# Mutating a minibinder against ribonuclease VapC

The target is ribonuclease VapC from Cytophagales, possibly just one domain of it.

Target sequence: MEPILVDTTIWIDWFNGIDNPQTSRVAAYIIGNYPIWVPPVVVQETLQGIRDDKQYDVVRSSLLALNLFQFDAFTTAIGAADLYRSLRKKGVTIRKANDCLIAQYALQADMTLLHNDSDFELIASQLPLKASRS

Starting binder: MKKKKKDEEYLKFFLERVSEEDKKEAKDYYEELISEAETTKDPEEKKRLHKLIFGLYYYARKGEFREFLKKLQ

Folding the sequences together gives this model.
Amino acid sequence: MEPILVDTTIWIDWFNGIDNPQTSRVAAYIIGNYPIWVPPVVVQETLQGIRDDKQYDVVRSSLLALNLFQFDAFTTAIGAADLYRSLRKKGVTIRKANDCLIAQYALQADMTLLHNDSDFELIASQLPLKASRS
Amino acid sequence: MKKKKKDEEYLKFFLERVSEEDKKEAKDYYEELISEAETTKDPEEKKRLHKLIFGLYYYARKGEFREFLKKLQ
Repeated sequence: MEPILVDTTIWIDWFNGIDNPQTSRVAAYIIGNYPIWVPPVVVQETLQGIRDDKQYDVVRSSLLALNLFQFDAFTTAIGAADLYRSLRKKGVTIRKANDCLIAQYALQADMTLLHNDSDFELIASQLPLKASRS
Repeated sequence: MKKKKKDEEYLKFFLERVSEEDKKEAKDYYEELISEAETTKDPEEKKRLHKLIFGLYYYARKGEFREFLKKLQ
């Protein structure tokens, strides 16, 4: 199966044991040993919301066992800013800055982004982002 | 001593929704996966073992430990 980048909200659902189409696809990837990729921003967003120290340690270890993007941080940040500016010129405003950064990782890798956020569908309507809700 | 207590508290959290009759098997499987992941020298096998730990976490938290085992068959 093709490599996927999994958005933060799906990891949050995963670690809470919530069953939905996105966590079901993650489960299929885990069982089938198919490649899941994680950018640094998703690691930060997922971990910073965890208050219990034991849960934090487990989630950190689990995320770091996946495939970690090694793109240059400054090149990628500039690309994310260019992405945001390009969308604004088309009349599309993405309210969460990190959504453009996540989309930039997916675009740079030509990788499917698994998500459940209308912002990514908006980006995919204007740019060649491979966005999937399932 | 402090490490042992942390491990026991983590395991209680991890197994919270696992049935009482399955808790020992789930704990033993978790410990086996951790031990194998720590000792393997093959990077691809190490990734696979960590993915199994990742799956065990999800299915245990979901209350579906037995379903997880069936999917590995």

Every structure here, and every gain, loss or tie, is a computational estimate rather than a measurement.

## 1. F68->N/L72->P

Against the starting design, F68->N/L72->P is predicted to make a far poorer binder. Both positions are in binder helix 4, where F68 only grazes target I31 and L72 has no consistent target contact. The mutant can't be placed on the target with confidence. With so little direct contact at stake, I suspect damage to the fold, since proline disrupts helices and asparagine is a poor substitute for a hydrophobic ring. Either mutation could be responsible.

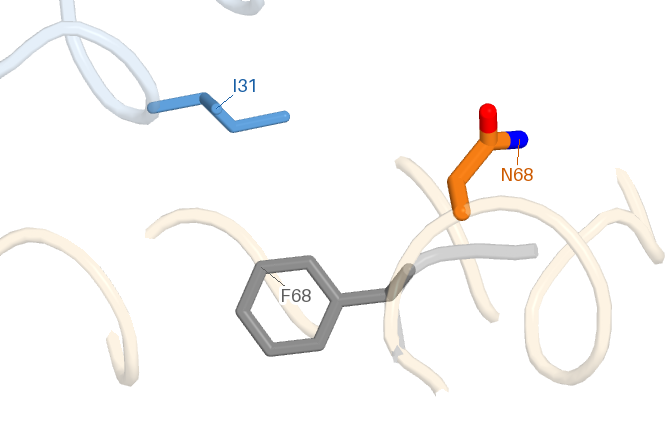
Binder F68->N beside target I31, with the old side chain in gray, the new one in orange and the target in blue. Each close-up shows one of several predicted models, with close polar atoms joined by dashes; the text follows the consensus of the predictions, so the two can differ.

## 2. F68->W

With F68->W, the binder is expected to hold the target less firmly. The original phenylalanine brushes target I31, while the tryptophan version has no reliable bound arrangement. Staying aromatic apparently isn't enough, and the larger ring may not fit around helix 4.

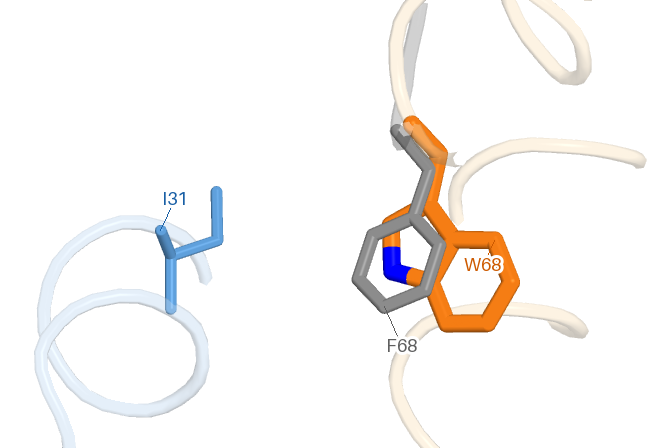
Binder F68->W next to target I31.

## 3. K47->H/G55->W

If I had to sum up the prediction for K47->H/G55->W, it'd be much worse. In binder helix 3, K47 hydrogen-bonds to target N67, and G55 lies just within reach of target W14 and I30. The mutant gives no dependable complex to inspect. Tryptophan in a space that fits glycine could force the surfaces apart, although histidine might also fall short of the lysine's partner.

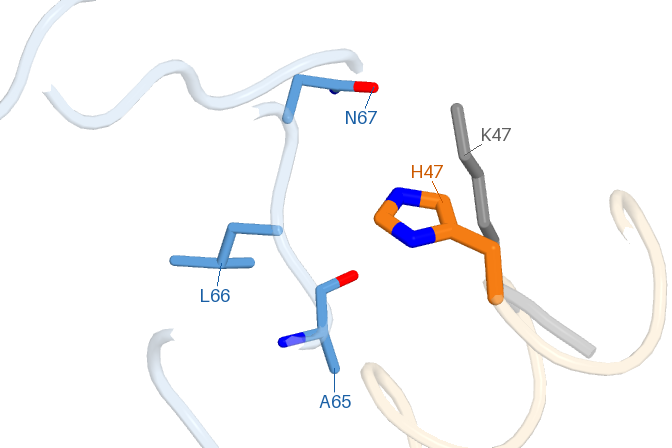
Binder K47->H, overlaid on the earlier design's pose, with target A65, L66 and N67.

## 4. F54->M

Compared with the starting design, F54->M is predicted to give a far better binder. In the middle of binder helix 3, F54 rests against a largely hydrophobic patch of target W11, F15, I30, S62 and L66. Methionine keeps all of these except F15 and adds a backbone hydrogen bond with target W14. My reading is that a flexible, nonpolar side chain follows this surface better than a rigid ring, letting the helix settle. This mutant becomes the working design.

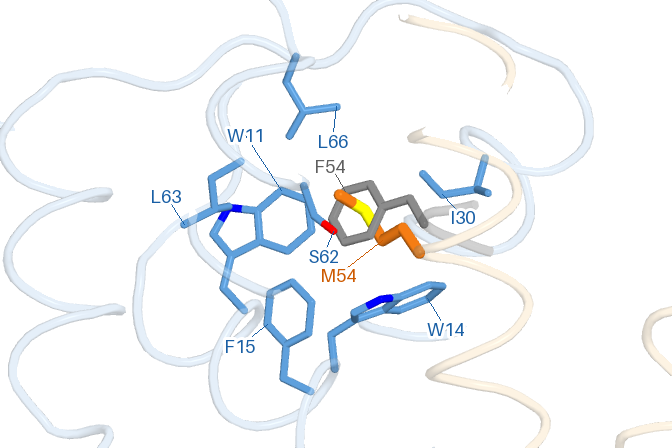
Binder F54->M among target W11, W14, F15, I30, S62, L63 and L66.

## 5. M54->W/Y58->T

With M54->W/Y58->T, the modelled grip on the target is much weaker. Binder M54 occupies the hydrophobic patch, while Y58, a helical turn along, lies against target W14, G17 and T23 and hydrogen-bonds to T23. The mutant's placement is too uncertain to assign new contacts. Tryptophan may overfill one site while threonine underfills the other, but I can't separate their effects.

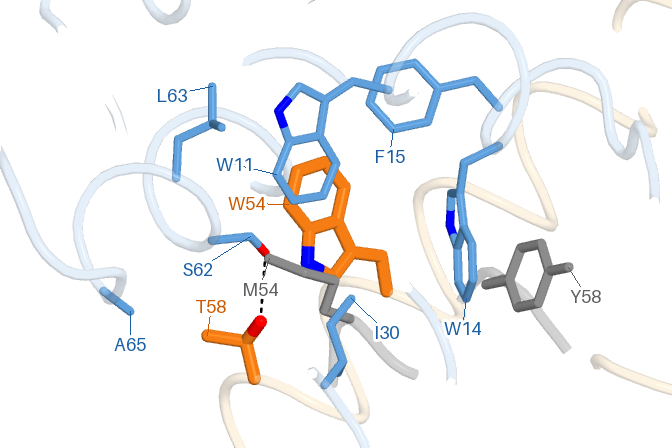
Binder M54->W/Y58->T with target residues including W11, W14, F15 and I30.

## 6. K6->N/K51->R

In a word, the computed result for K6->N/K51->R is better. Binder position 6, in helix 1, makes no lasting target contact with either side chain. In helix 3, K51 leans on target I30 and L66 and hydrogen-bonds to target N33 and the Y34 backbone. Arginine keeps those bonds, shifts its packing to N33 and adds a bond to the target's Y29 backbone. Next door, binder H50 gains a hydrogen bond to target S62.

Arginine can donate hydrogen bonds in several directions, which suits exposed backbone carbonyls. That makes it the likelier contributor, though it isn't tested alone. Both mutations join the working design.

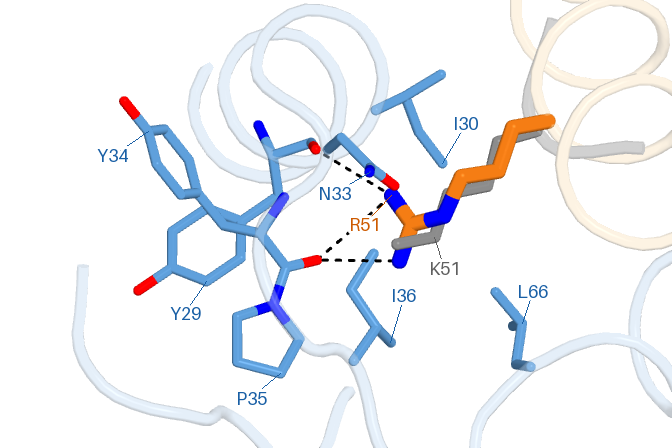
Binder K51->R with target residues including Y29, I30, N33, Y34 and L66.

## 7. F13->R/R61->F

Against the working design, F13->R/R61->F is predicted to leave a much poorer binder. In binder helix 1, F13 has no stable target contact at this stage, and its replacement forms a salt bridge with target D52. In helix 3, R61 rests on target N16, whereas phenylalanine only skims target F15 and G17.

Binder Y10 picks up target V58, but the hydrogen bonds from binder H50 to target S62 and from binder R51 to the target's Y29 backbone disappear. A new salt bridge evidently doesn't guarantee a gain. The cost could lie in the lost contacts or in altered packing within the binder.

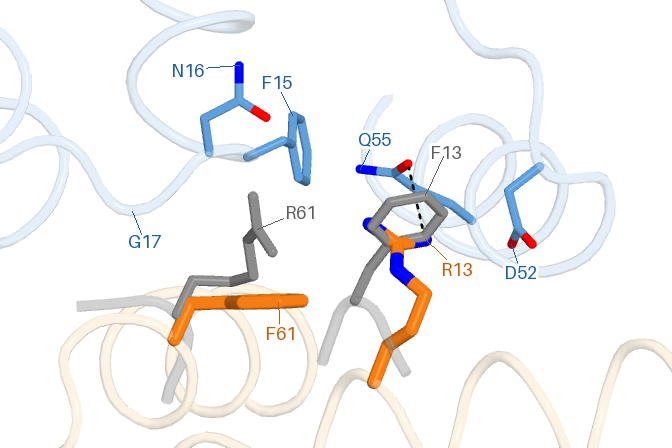
Binder F13->R/R61->F with target F15, N16, G17, D52 and Q55.

## 8. M54->E/Y58->W

With M54->E/Y58->W, the binder is expected to hold on far less firmly. The working design sets M54 against target W11, I30, S62 and L66, and Y58 against target W14, G17 and T23. No convincing complex emerges for the mutant. Burying glutamate's charge in a greasy patch is a plausible cause, though tryptophan's bulk could contribute too.

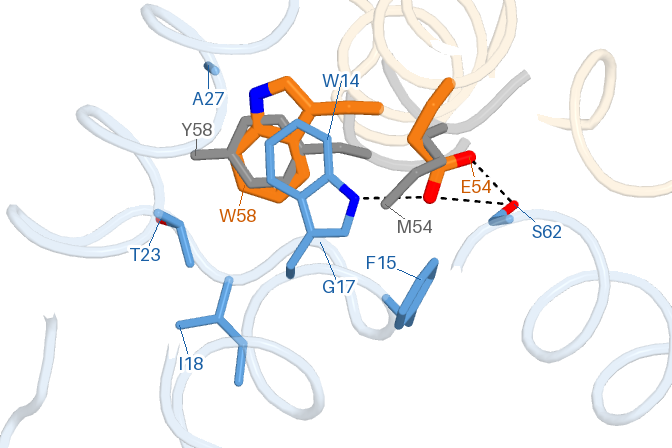
Binder M54->E/Y58->W with target residues including W14, F15, G17, T23 and S62.

## 9. Y58->H

My one-word summary of the prediction for Y58->H is neutral. Histidine covers the same target residues, W14, G17 and T23, and hydrogen-bonds to the W14 backbone instead of T23. Binder M54 gains packing against target W14 and F15, while binder H50 loses target S62 and binder R51 stops packing against target N33. A smaller ring seems able to do much the same job. The working design keeps Y58.

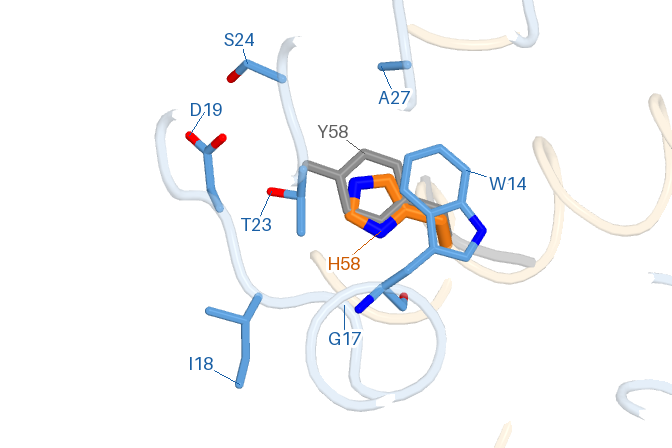
Binder Y58->H with target residues including W14, G17 and T23.

## 10. Y59->N

Relative to the working design, Y59->N is predicted to make a far poorer binder. Y59, in binder helix 3, sits against target A27, and asparagine has no steady contact to replace that. Binder H50 also loses target S62, and binder K62 loses its salt bridge to target D19. The penalty is large for such a modest direct contact, so I suspect the tyrosine also helps position the helix or support the fold.

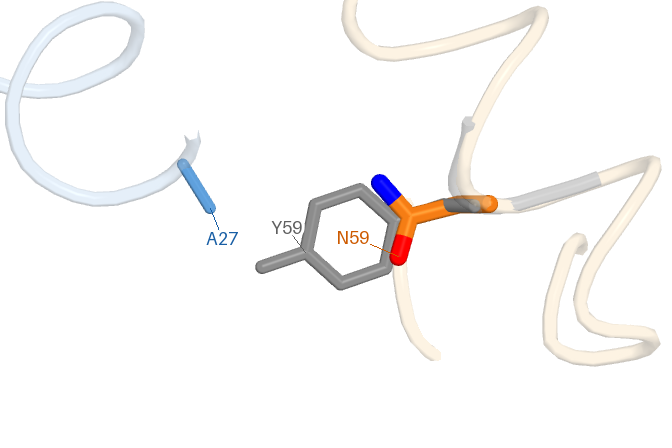
Binder Y59->N beside target A27.

## 11. H50->F

With H50->F, the modelled binder holds the target about as firmly as before. From helix 3, either ring lies against target S61, S62 and A65, but phenylalanine can't make the hydrogen bond to S62. Binder R51 meanwhile shifts its packing from target N33 to L66. Covering this surface probably matters more than that hydrogen bond does. H50 stays.

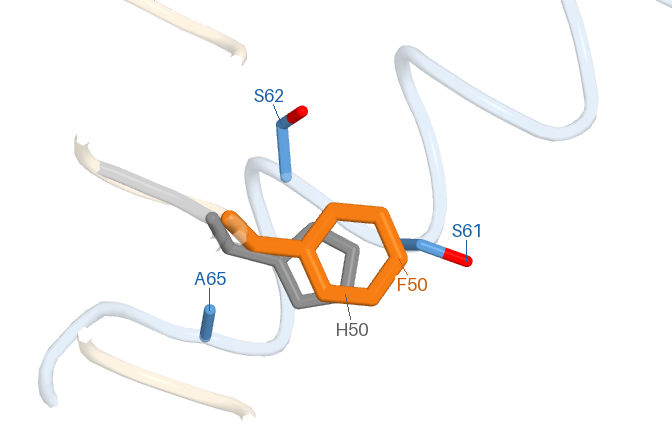
Binder H50->F with target S61, S62 and A65.

## 12. I53->T

If I had to give I53->T a one-word forecast, it'd be worse. I53, in binder helix 3, lightly touches target V58 and S62, and threonine keeps no regular contact. Binder H50 loses target S61 and S62, although binder Y10 gains target V58. The isoleucine may brace its neighbors in a way that a smaller, more polar residue can't.

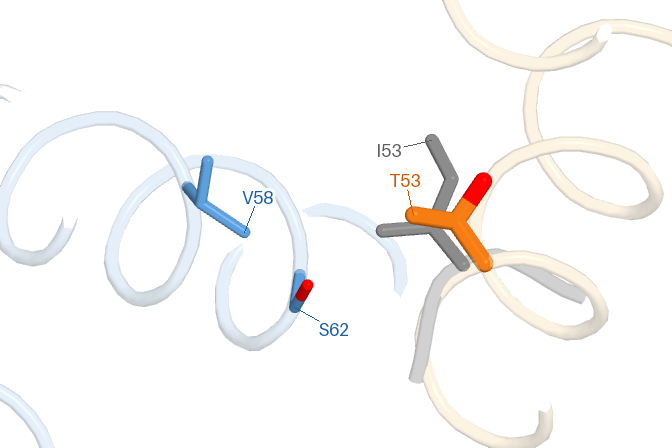
Binder I53->T near target V58 and S62.

## 13. Y10->F

Against the working design, Y10->F is predicted to produce a better binder. In binder helix 1, tyrosine packs only against target K54, whereas phenylalanine reaches K54, Q55 and V58. Binder M54 adds target W14 and L63, and binder Y57 adds target V58, although binder H50 lets go of target S62.

Removing the hydroxyl plausibly lets the ring nestle against the target helix without burying a polar group, improving the fit elsewhere too. The mutation is carried forward.

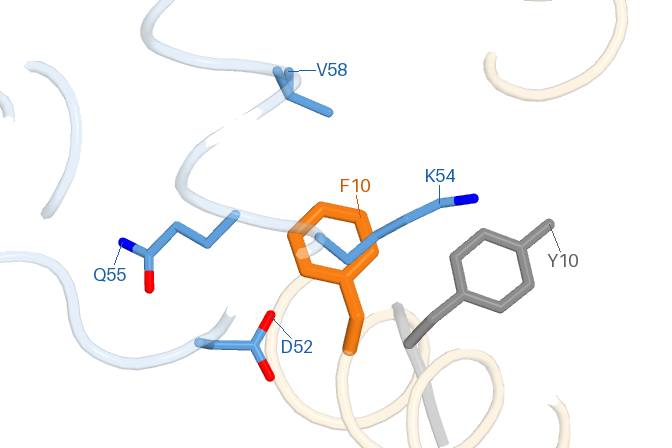
Binder Y10->F with target D52, K54, Q55 and V58.

## 14. Y58->F

With Y58->F, the expected hold on the target is essentially unchanged. The ring still covers target W14, G17 and T23, and only the hydrogen bond to T23 goes. Together with the histidine mutant, this suggests that ring packing is the main job of binder position 58. The working design retains tyrosine.

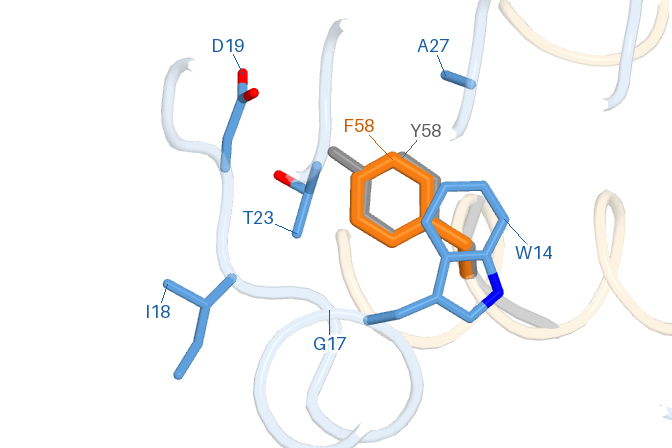
Binder Y58->F with target W14, G17, I18, D19, T23 and A27.

## 15. D7->F

Summed up in a word, the prediction for D7->F is worse. D7, in binder helix 1, forms a salt bridge with target K54, which phenylalanine merely brushes. Binder K47 gains target A65, but binder M54 loses target L63 and binder K62 loses target G17. The simplest inference is that this target lysine is better served by an opposite charge than by another ring. D7 stays.

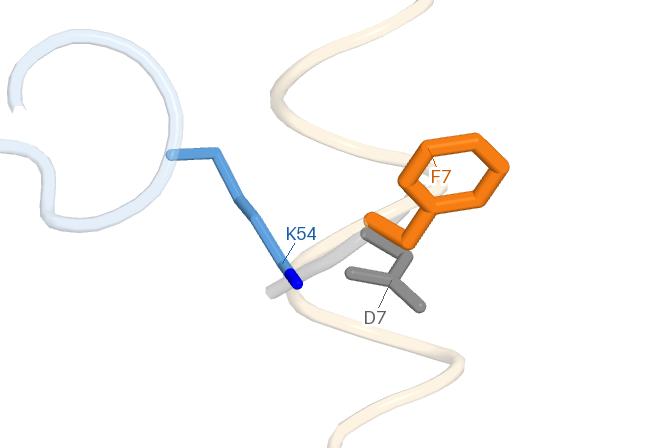
Binder D7->F beside target K54.

## 16. K2->A

Against the working design, K2->A is predicted to leave binding about the same. Position 2 is at the start of binder helix 1, and neither side chain consistently touches the target, which fits the lack of effect. The mutation isn't kept.

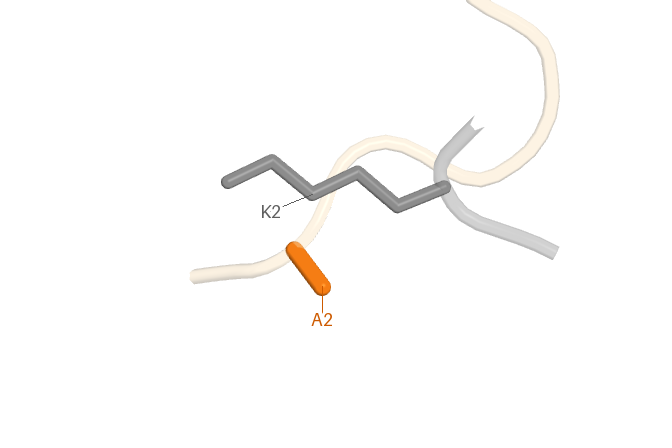
Binder K2->A, with the old binder overlaid on the new pose and no target residue close enough to draw.

## The best design and what this target wants

The best design carries K6->N/Y10->F/K51->R/F54->M. It is predicted to bind far better than the starting design, and its interface is modelled with confidence.

Final binder: MKKKKNDEEFLKFFLERVSEEDKKEAKDYYEELISEAETTKDPEEKKRLHRLIMGLYYYARKGEFREFLKKLQ

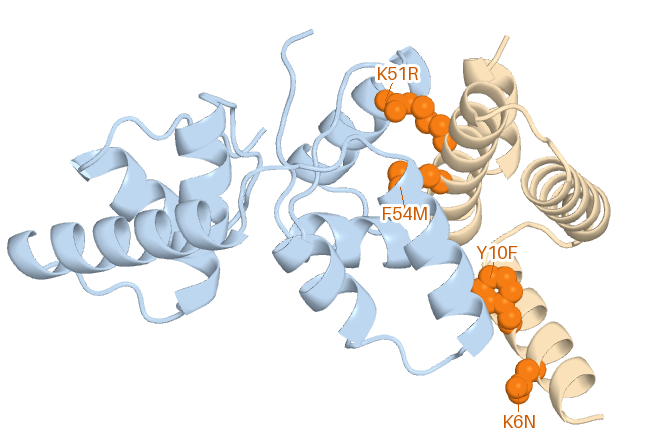
The whole final complex, with the target in pale blue, the binder in pale orange and side chains that differ from the start as orange spheres.

The predictions favor an interface centered on binder helix 3, with flexible, nonpolar methionine at position 54 against target W11, W14, I30, S62, L63 and L66. Rings suit the sites on either side: histidine or phenylalanine at binder position 50, and tyrosine, phenylalanine or histidine at 58. Arginine at 51 appears well matched to target N33 and the nearby backbone, though its gain comes paired with K6->N.

On binder helix 1, they favor phenylalanine at 10 against target K54, Q55 and V58, and an acidic residue at 7 to pair with target K54. The final model also sets binder Y57 against target F15 and V58 and pairs binder K62 with target D19, though neither binder position is varied.

They also favor keeping binder I53, Y59 and F68, whose modest contacts seem to understate their importance. Avoid small polar replacements at 53 and 59, and a larger ring at 68. Charge or extra bulk at 54, bulk at 55, proline in helix 4 and the F13->R/R61->F combination all look risky too, although that evidence comes only from double mutants.